# Reading the interface between a minibinder and an MqsR family toxin

The target is a type II toxin-antitoxin system MqsR family toxin from Bacteroidota.

Target sequence: MIELPNTVDNIELVQEFINETRERISNGVDITFTAKANSELEDLMLEYDITVEDIEHTILNLTPENYYRGIDPSGKADFNVCAFRAFVGKDNVEIYLKYGLEEDGLQILVFSNHIPDFPMNQPFKS

Starting design, a 64-residue minibinder: MLSRKEKKELKKFLDDAIELAENGEFDFKKFDKGFKKISSKMSDKEDVEEMLEEFLFYVKEILQ

The predicted pose of the binder on its target:
Amino acid sequence: MIELPNTVDNIELVQEFINETRERISNGVDITFTAKANSELEDLMLEYDITVEDIEHTILNLTPENYYRGIDPSGKADFNVCAFRAFVGKDNVEIYLKYGLEEDGLQILVFSNHIPDFPMNQPFKS
Amino acid sequence: MLSRKEKKELKKFLDDAIELAENGEFDFKKFDKGFKKISSKMSDKEDVEEMLEEFLFYVKEILQ
């Protein structure tokens, strides 16, 4: 049975997630994309001229104000996952951006980067 | 990954449900039944679940 979702909204945990993302990048960990996220990026490239570098730049500039929802990692036990309302490229295109940090520090993996299917609220934007 | 046709079809189903929610007529049991029917035809269950998640967070705001 479908239920209304609950989310754990802790700004300190979101800030830690973002800080760890930047730390891994500064230490040479690449941002990689799932097959699904790559297909979505191809659509963004075709329609908006958005590049992988644009996505990477957006990730590096995230703040807790961009946070949308944290995903329960129970189905992906090796990743801590967050979703963000982000803006990418020269035209500031709004996207649903979901990526994860592998628990062993080896990966940053983008699961989704597509035009939002529904409006997104931002719990930490005042 | 859902095809463009599949995504459009699912989006129409979910948008119809948004309209019901806006009119105070959203029924979780009826929605669940209809959703199971449409999702069983879809080629990518993970895409369906992600789109459902976005929908549920949005409809929750409407129902508050």
């Amino acid at each position: 049975m479908i239920e209304l979702p609950n989310t754990v909204d802790n700004i300190e945990l979101v800030q830690e997630f973002i800080n760890e993302t930047r730390e891994r990048i500064s230490n040479g960990v690449d941002i990689t994309f799932t097959a699904k996220a790559n297909s979505e990026l191809e659509d963004l490239m075709l329609e908006y001229d958005i590049t992988v570098e644009d996505i990477e730049h957006t990730i590096l500039n995230l703040t807790p104000e961009n946070y949308y929802r944290g995903i329960d990692p129970s189905g992906k036990a090796d990743f801590n996952v967050c979703a963000f309302r982000a803006f990418v490229g020269k035209d500031n295109v709004e996207i649903y951006l979901k990526y994860g940090l592998e628990e062993d520090g080896l990966q940053i993996l983008v699961f989704s980067n597509h035009i939002p299917d529904f409006p997104m609220n931002q719990p930490f934007k005042s | 990954m859902l095809s463009r046709k599949e995504k459009k079809e699912l989006k129409k189903f979910l948008d119809d449900a948004i309209e019901l929610a806006e009119n105070g007529e959203f029924d979780f049991k009826k929605f669940d039944k209809g959703f199971k029917k449409i999702s069983s035809k879809m080629s990518d269950k993970e895409d369906v679940e992600e789109m459902l998640e976005e929908f549920l967070f949005y409809v929750k705001e409407i129902l508050q």

All structures and binding effects here are computed predictions, not measurements.

## Helix 3 and the target loop around F118

The first variant is K11H+E54H, and its predicted grip on the target loosens greatly. In the starting design, binder K11 lies against target D117 and F118. Binder E54 rests on target Y96 and hydrogen-bonds to target H114 and the D117 backbone. With the two histidines, the model finds no reliable way to seat the binder. Their shorter, stiffer side chains may fail to reach the same partners, though either substitution could be responsible. The starting sequence remains the working design.

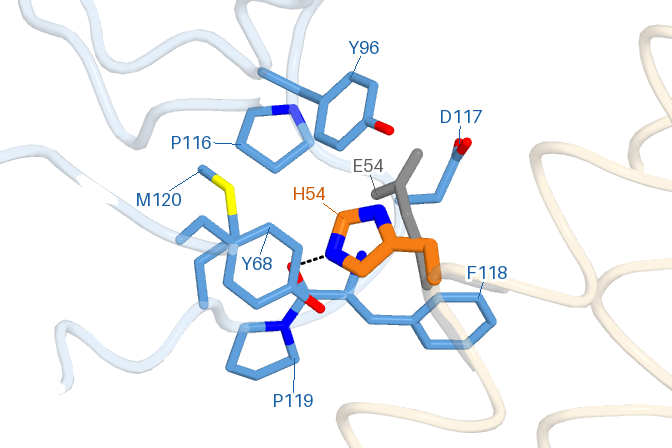
E54H near target Y96, D117 and F118, with the old side chain in gray, the new one in orange and target residues in blue. Throughout, dashed lines are the polar contacts of just the one model drawn; the text goes by what most predictions agree on, which may be fewer bonds.

Next is M51F versus the working design: the variant is predicted to bind far more weakly. Binder M51, on helix 3, sits against target D117, and with phenylalanine there the binder's placement becomes uncertain. Methionine can bend to fit a narrow space, so a plausible inference is that this site has no room for a rigid ring. M51 stays.

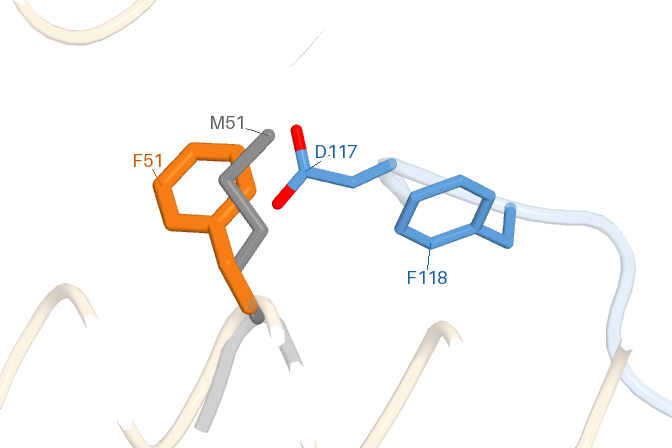
M51F beside target D117 and F118.

Per the model, E61I probably leaves recognition of the target intact. Glutamate and isoleucine both touch target N121 from the end of helix 3, which suggests that this contact needs no negative charge. Elsewhere, binder M1 gains contact with target K36, and binder D32 loses a hydrogen bond to the backbone of target I2. The substitution is not kept.

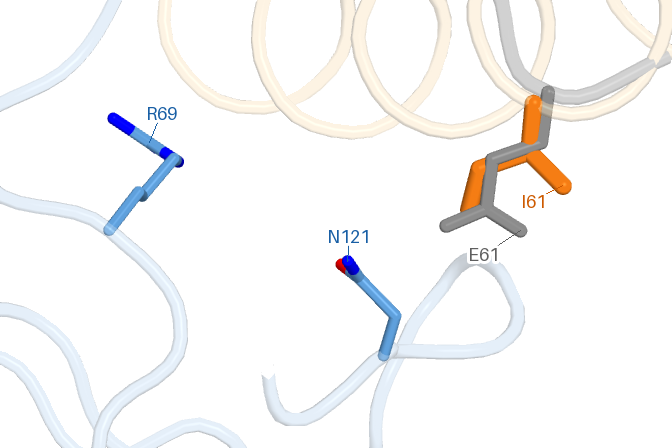
E61I with target R69 and N121.

K7R+Y58V in the binder weakens predicted binding. On helix 1, arginine preserves the salt bridge that K7 makes with target D117. On helix 3, Y58 covers target F118 and P119, whereas valine reaches only F118. Other contacts shift too, including the loss of the hydrogen bond from binder E54 to target H114. Aromatic rings stack well on proline, so removing the tyrosine is a likely cost, although the pair does not isolate it. Both substitutions are dropped.

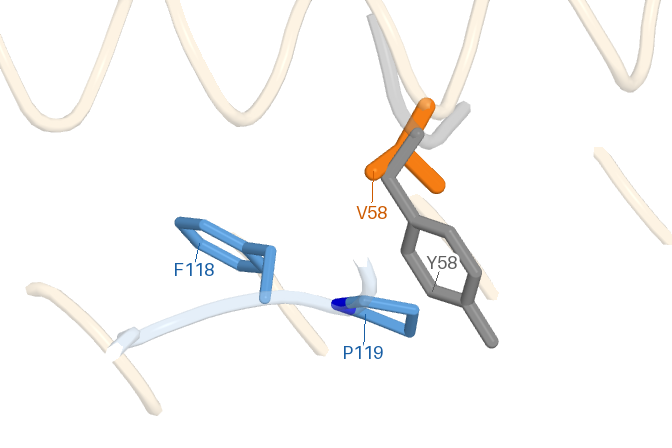
Y58V with target F118 and P119.

The D15I+E61R variant shows poorer predicted binding. Binder D15, on helix 1, only grazes target F118, and isoleucine there makes no lasting contact. R61 touches target N121 just as glutamate does. Meanwhile, target F118 exchanges its contact with binder K11 for one with binder I18. These small shifts do not clearly explain the decline, and the working design is unchanged.

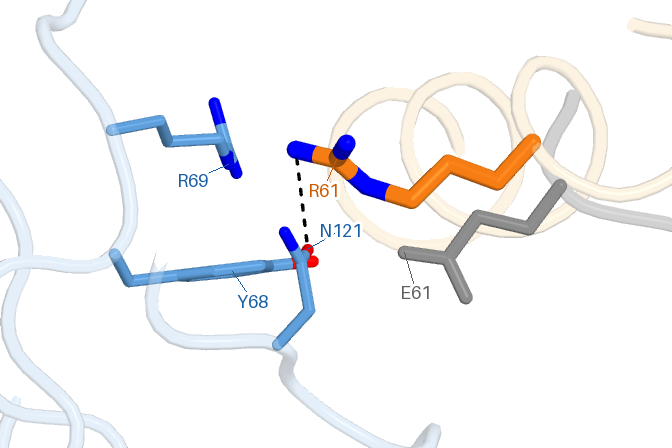
E61R with target Y68, R69 and N121.

## The target strand at Y68 and R69, and the middle of helix 3

As for K7H+F57D, the binder ends up binding better in the model. H7 hydrogen-bonds to target D117, replacing the lysine's salt bridge. Binder F57 lies against target P5, T7 and R69. Aspartate instead forms a salt bridge with R69, and both touches and hydrogen-bonds to target Y68. The hydrogen bond to target H114 also passes from binder E54 to E50, while binder F28 leaves target L4 and binder D32 loses its backbone bond to target I2.

A carboxylate complements both a positive arginine and a tyrosine hydroxyl, which may outweigh the lost nonpolar contact. The credit still belongs to the pair, and K7H+F57D becomes the working design.

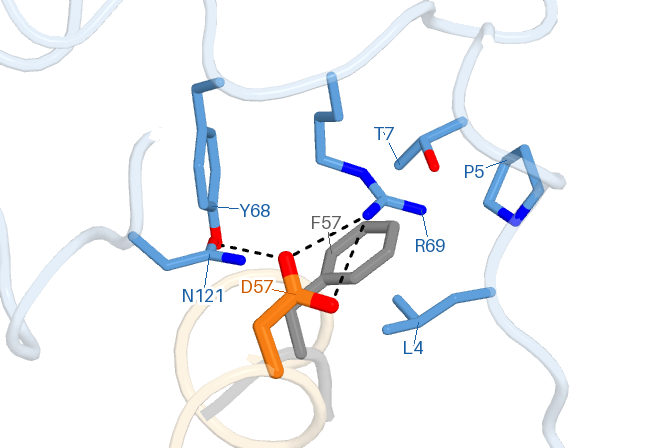
F57D among target P5, T7, Y68 and R69.

With M51V, the computed grip on the target loosens. Valine still touches target D117, and binder K60 even gains a hydrogen bond to the backbone of target P5, so the contacts alone do not explain the result. Valine is short, branched near the backbone and less comfortable in a helix. Taken with M51F, this suggests that the position favors a long, flexible side chain. Methionine is retained.

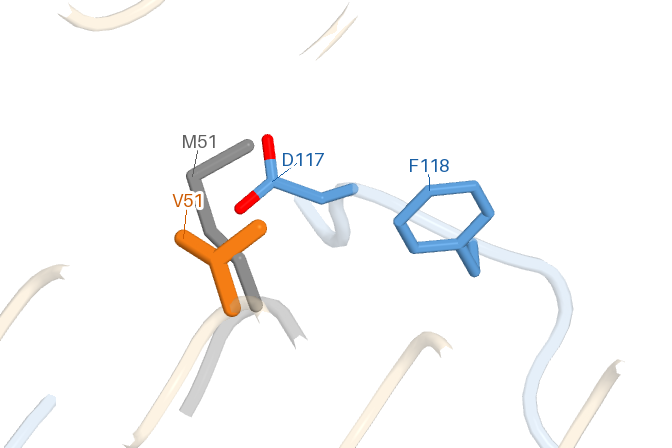
M51V beside target D117 and F118.

Set F35W+E53A against the working design, and the variant is expected to bind more weakly. On helix 2, tryptophan rests on target I2 as phenylalanine does. Binder E53 only brushes target Y68, R69, I71 and Y96, and alanine is similarly marginal near target P5, Y68 and R69. No firm contact disappears. The larger ring may fit less well, or removing an acid may reduce attraction to R69, but the two possibilities cannot be separated. Neither substitution is kept.

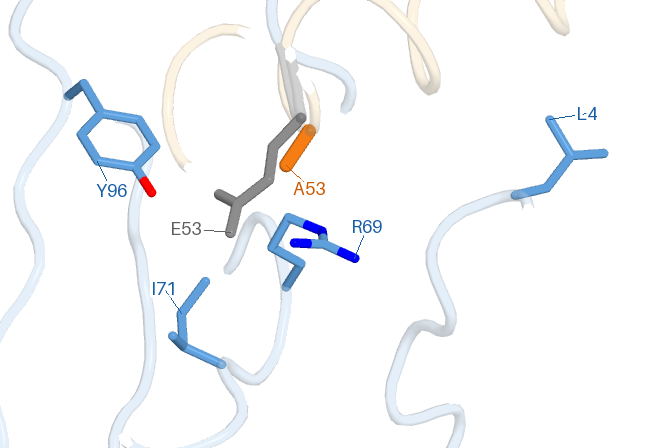
E53A with target R69, I71 and Y96.

According to the model, Y58I probably impairs recognition of the target severely. The tyrosine lies across target F118 and P119, and with isoleucine no dependable bound arrangement emerges. This substitution comes alone, so it ties the loss to position 58. Being hydrophobic is apparently not enough: both this result and the earlier valine variant fit a need for a broad, flat ring. Y58 stays.

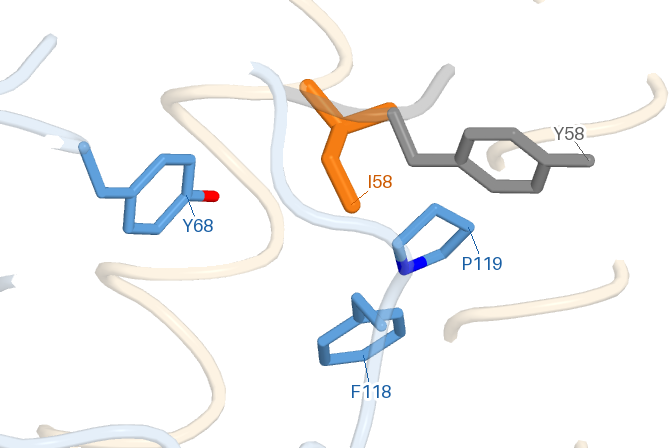
Y58I with target Y68, F118 and P119.

## The target's N-terminus and its charged patches

D32E in the binder leaves predicted binding about as it is. On helix 2, D32 scarcely reaches target I2, while the longer glutamate settles against it. An added contact need not bring a benefit, and a charged side chain presumably has little to offer an isoleucine. The working design keeps D32.

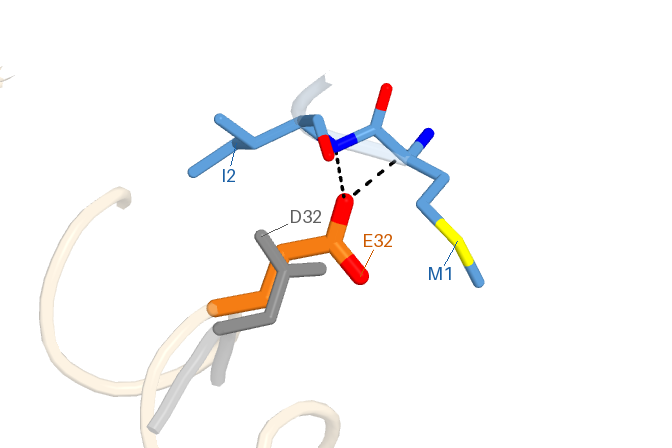
D32E near the target's M1 and I2.

The M1S+E50V variant shows much poorer binding in the model. Serine gives up the contact that binder M1 makes with target S39. Binder E50, on helix 3, forms salt bridges with target K36 and K98, hydrogen-bonds to target S112 and H114, and leans on target Y96. Valine makes only glancing contact with K36, S112 and H114.

Nearby acids pick up some partners, with binder E53 pairing with target K98 and binder E54 bonding to target H114, but they do not rescue the variant. Losing a carboxylate amid so many positive charges and donors is the likelier cause, though M1S may contribute. The pair is discarded.

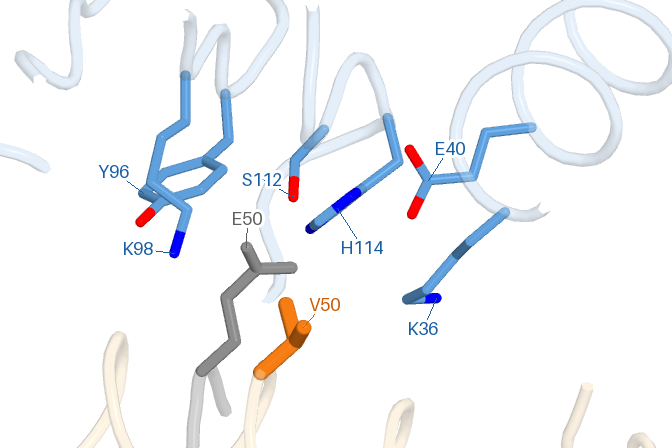
E50V among target K36, Y96, K98, S112 and H114.

With K11R+Y58R, the binder ends up with far worse predicted binding. Binder K11 and Y58 both touch target F118, with the lysine also against target D117 and the tyrosine against target P119. The model cannot place the double arginine variant with confidence. Trading the ring for a charge fits the other losses at position 58, but an effect of K11R cannot be excluded. Neither arginine is carried forward.

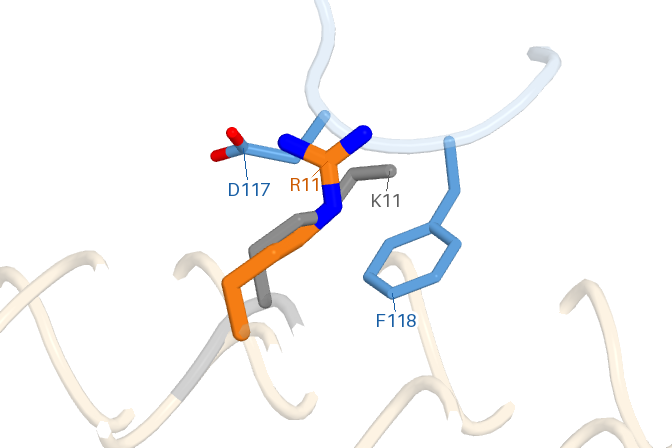
K11R beside target D117 and F118.

## The binder's ends and the target helix around D43

Per the model, M1R+E61Q probably enhances recognition of the target. Binder M1 simply touches target S39. Arginine hydrogen-bonds to both the side chain and backbone of S39, lies along target E40, and forms a salt bridge with target D43. At the binder's other end, glutamine only skims target N121, as glutamate does in the working design. Binder E53 also gains contact with target R69.

A long, positive side chain suits this acidic stretch of target helix, so R1 is the more evident explanation, although it is not tested alone. Both substitutions enter the working design.

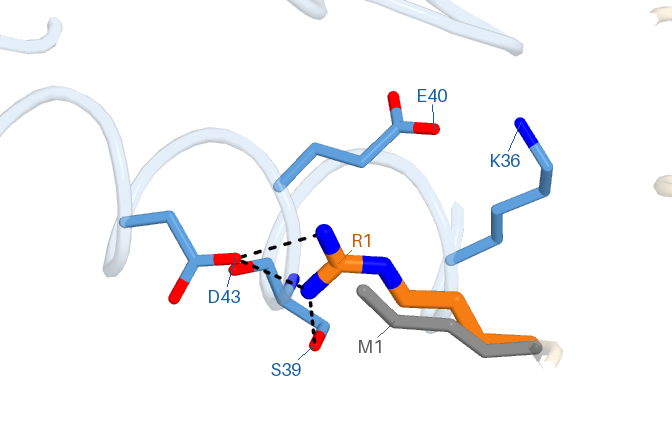
M1R with target K36, S39, E40 and D43.

For R1M+Q61D, the modelled grip loosens sharply. Methionine still touches target S39 but loses the hydrogen bonds and the salt bridge to target D43. Aspartate at position 61 has no persistent partner, and binder K60 slips off target L4. The reversal supports a role for arginine, with the caution that position 61 changes again at the same time. R1 and Q61 remain.

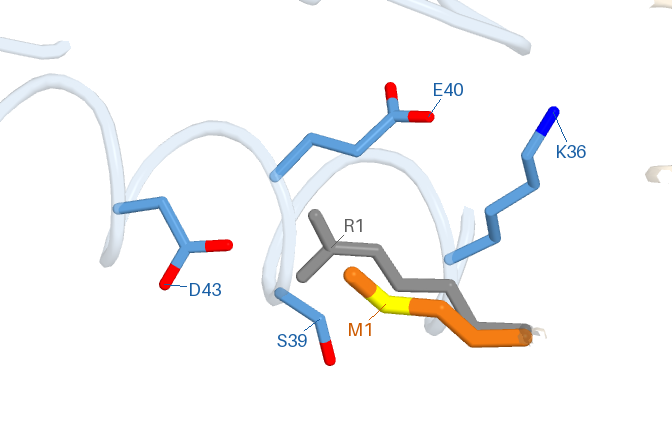
R1M with target K36, S39, E40 and D43.

## Helix 3 across target Y96 and its surroundings

Now E54M versus the working design: the variant is predicted to bind more tightly. Binder E54 touches target Y96 and F118 and hydrogen-bonds to the backbone at target D117 and F118, but it also holds its negative charge close to that of D117. Methionine gives up those bonds and nestles among target Y68, Y96, P116, F118 and M120.

These neighbors are largely aromatic or nonpolar, so the gain probably comes from fuller hydrophobic packing and relief of charge repulsion. Notice that a hydrogen-bonded residue can still be worth replacing. E54M earns the credit by itself and joins the working design.

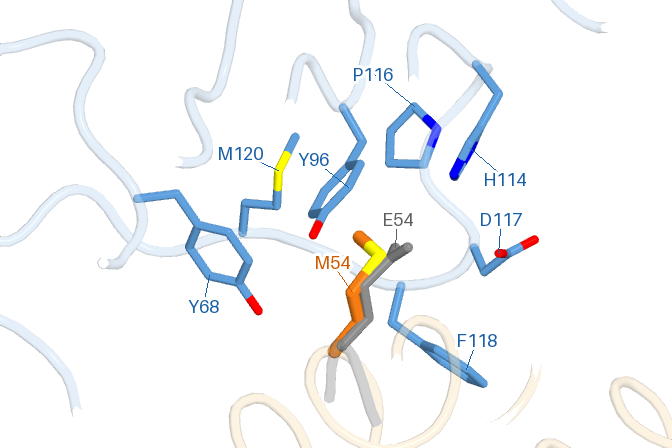
E54M among target Y68, Y96, P116, F118 and M120.

N23K+K60R in the binder leaves computed binding essentially as is. Position 23, on helix 1, stays clear of the target with either residue. K60 has no stable contact in this working design, while arginine reaches target L4 but approaches the positive target R69. The added packing and the repulsion may cancel. The pair is not adopted.

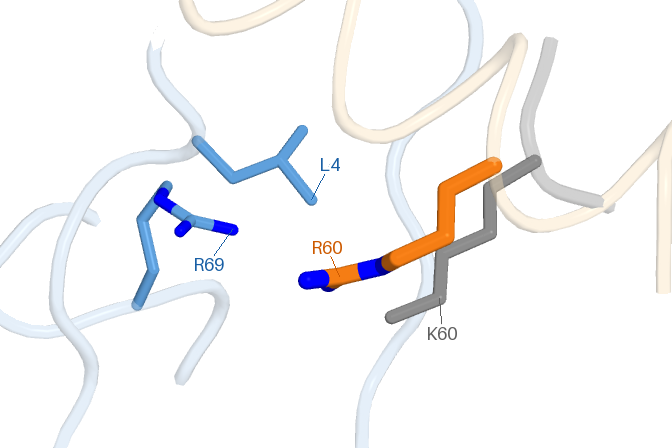
K60R with target L4 and R69.

The F31S+E50Q variant shows far poorer predicted binding. Binder F31 normally presses on target I2, and binder E50 pairs with target K36 and K98. The variant yields no trustworthy complex, so any explanation rests on these earlier contacts. Serine removes a large nonpolar surface and may also unsettle the binder's fold, while glutamine can hydrogen-bond but cannot form salt bridges. Either loss could matter, and F31 and E50 both stay.

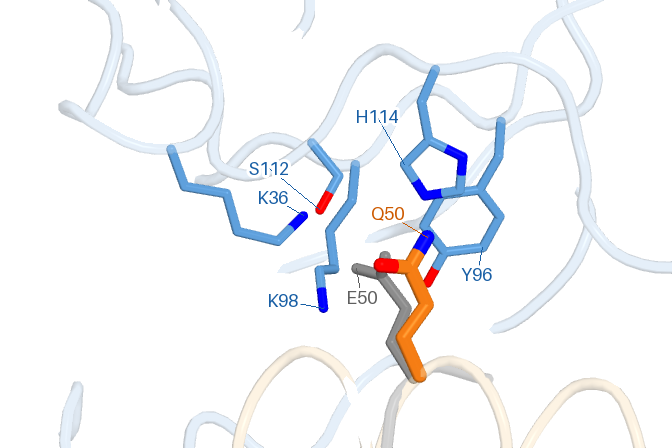
E50Q, with the variant laid onto the earlier design's pose, near target K36, K98, S112 and H114.

As for D15I+M54L, the binder is expected to end up binding worse. Position 15 only grazes target F118 before and after, and leucine touches the same target residues as M54. Elsewhere, salt bridges form from binder K11 to target D117 and from binder E46 to target K98, while K11 leaves target F118 and binder L52 leaves target I2. Branched leucine may fit the pocket less closely than methionine. However, D15I also appears in an earlier variant with weaker predicted binding, so the cause remains open. Neither substitution is kept.

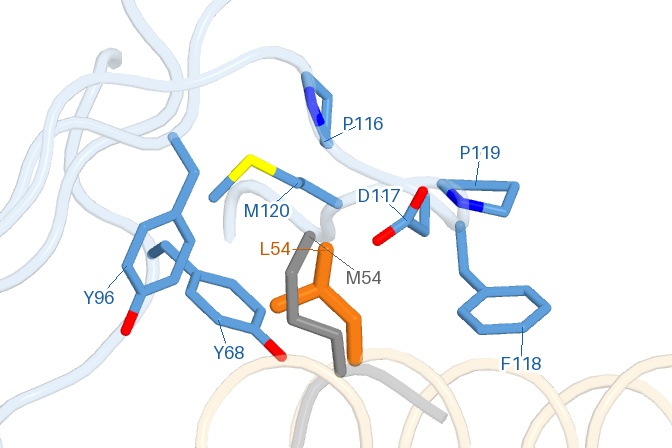
M54L among target Y68, Y96, P116, F118 and M120.

## The interface as a whole

The best design overall is M1R+K7H+E54M+F57D+E61Q. It is predicted to bind far better than the starting design, and its interface is modelled with confidence.

Final sequence: RLSRKEHKELKKFLDDAIELAENGEFDFKKFDKGFKKISSKMSDKEDVEEMLEMFLDYVKQILQ

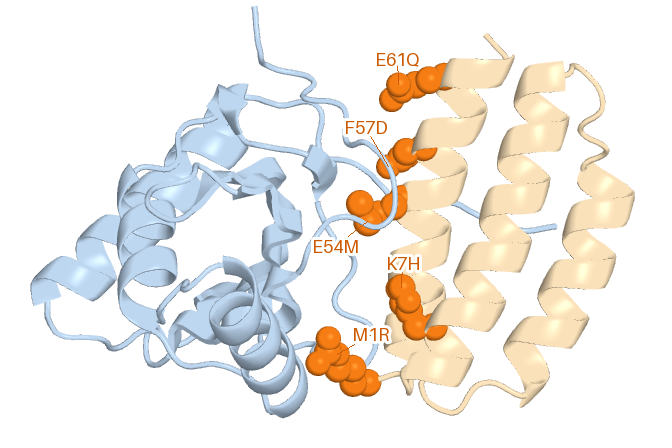
The whole final complex, with the target in pale blue, the binder in pale orange and the side chains that differ from the start as orange spheres.

The predictions favor a binder whose helix 3 matches the target's chemistry patch by patch. That means glutamate at 50 for target K36, K98, S112 and H114, flexible methionine at 51 against target D117, and nonpolar methionine at 54 among target Y68, Y96 and F118. Farther along, they favor aspartate at 57 for target Y68 and R69, and an aromatic ring at 58 over target F118 and P119.

Around this helix, the favored design places arginine at 1 toward target S39 and D43, a hydrogen-bonding residue at 7 toward target D117, and the nonpolar F31, F35, L52 and L56 around target I2. Binder K11, L14, I18 and F55 help enclose target F118. The evidence is most direct at 51, 54 and 58, where substitutions are tested singly. The other preferences rest on paired substitutions or modelled contacts.

The predictions argue against removing the charge at 50, putting a bulky ring or a short branched side chain at 51, returning an acid to 54, or replacing the ring at 58. Extra contact at the rim, as at binder positions 32 and 60, offers little predicted benefit.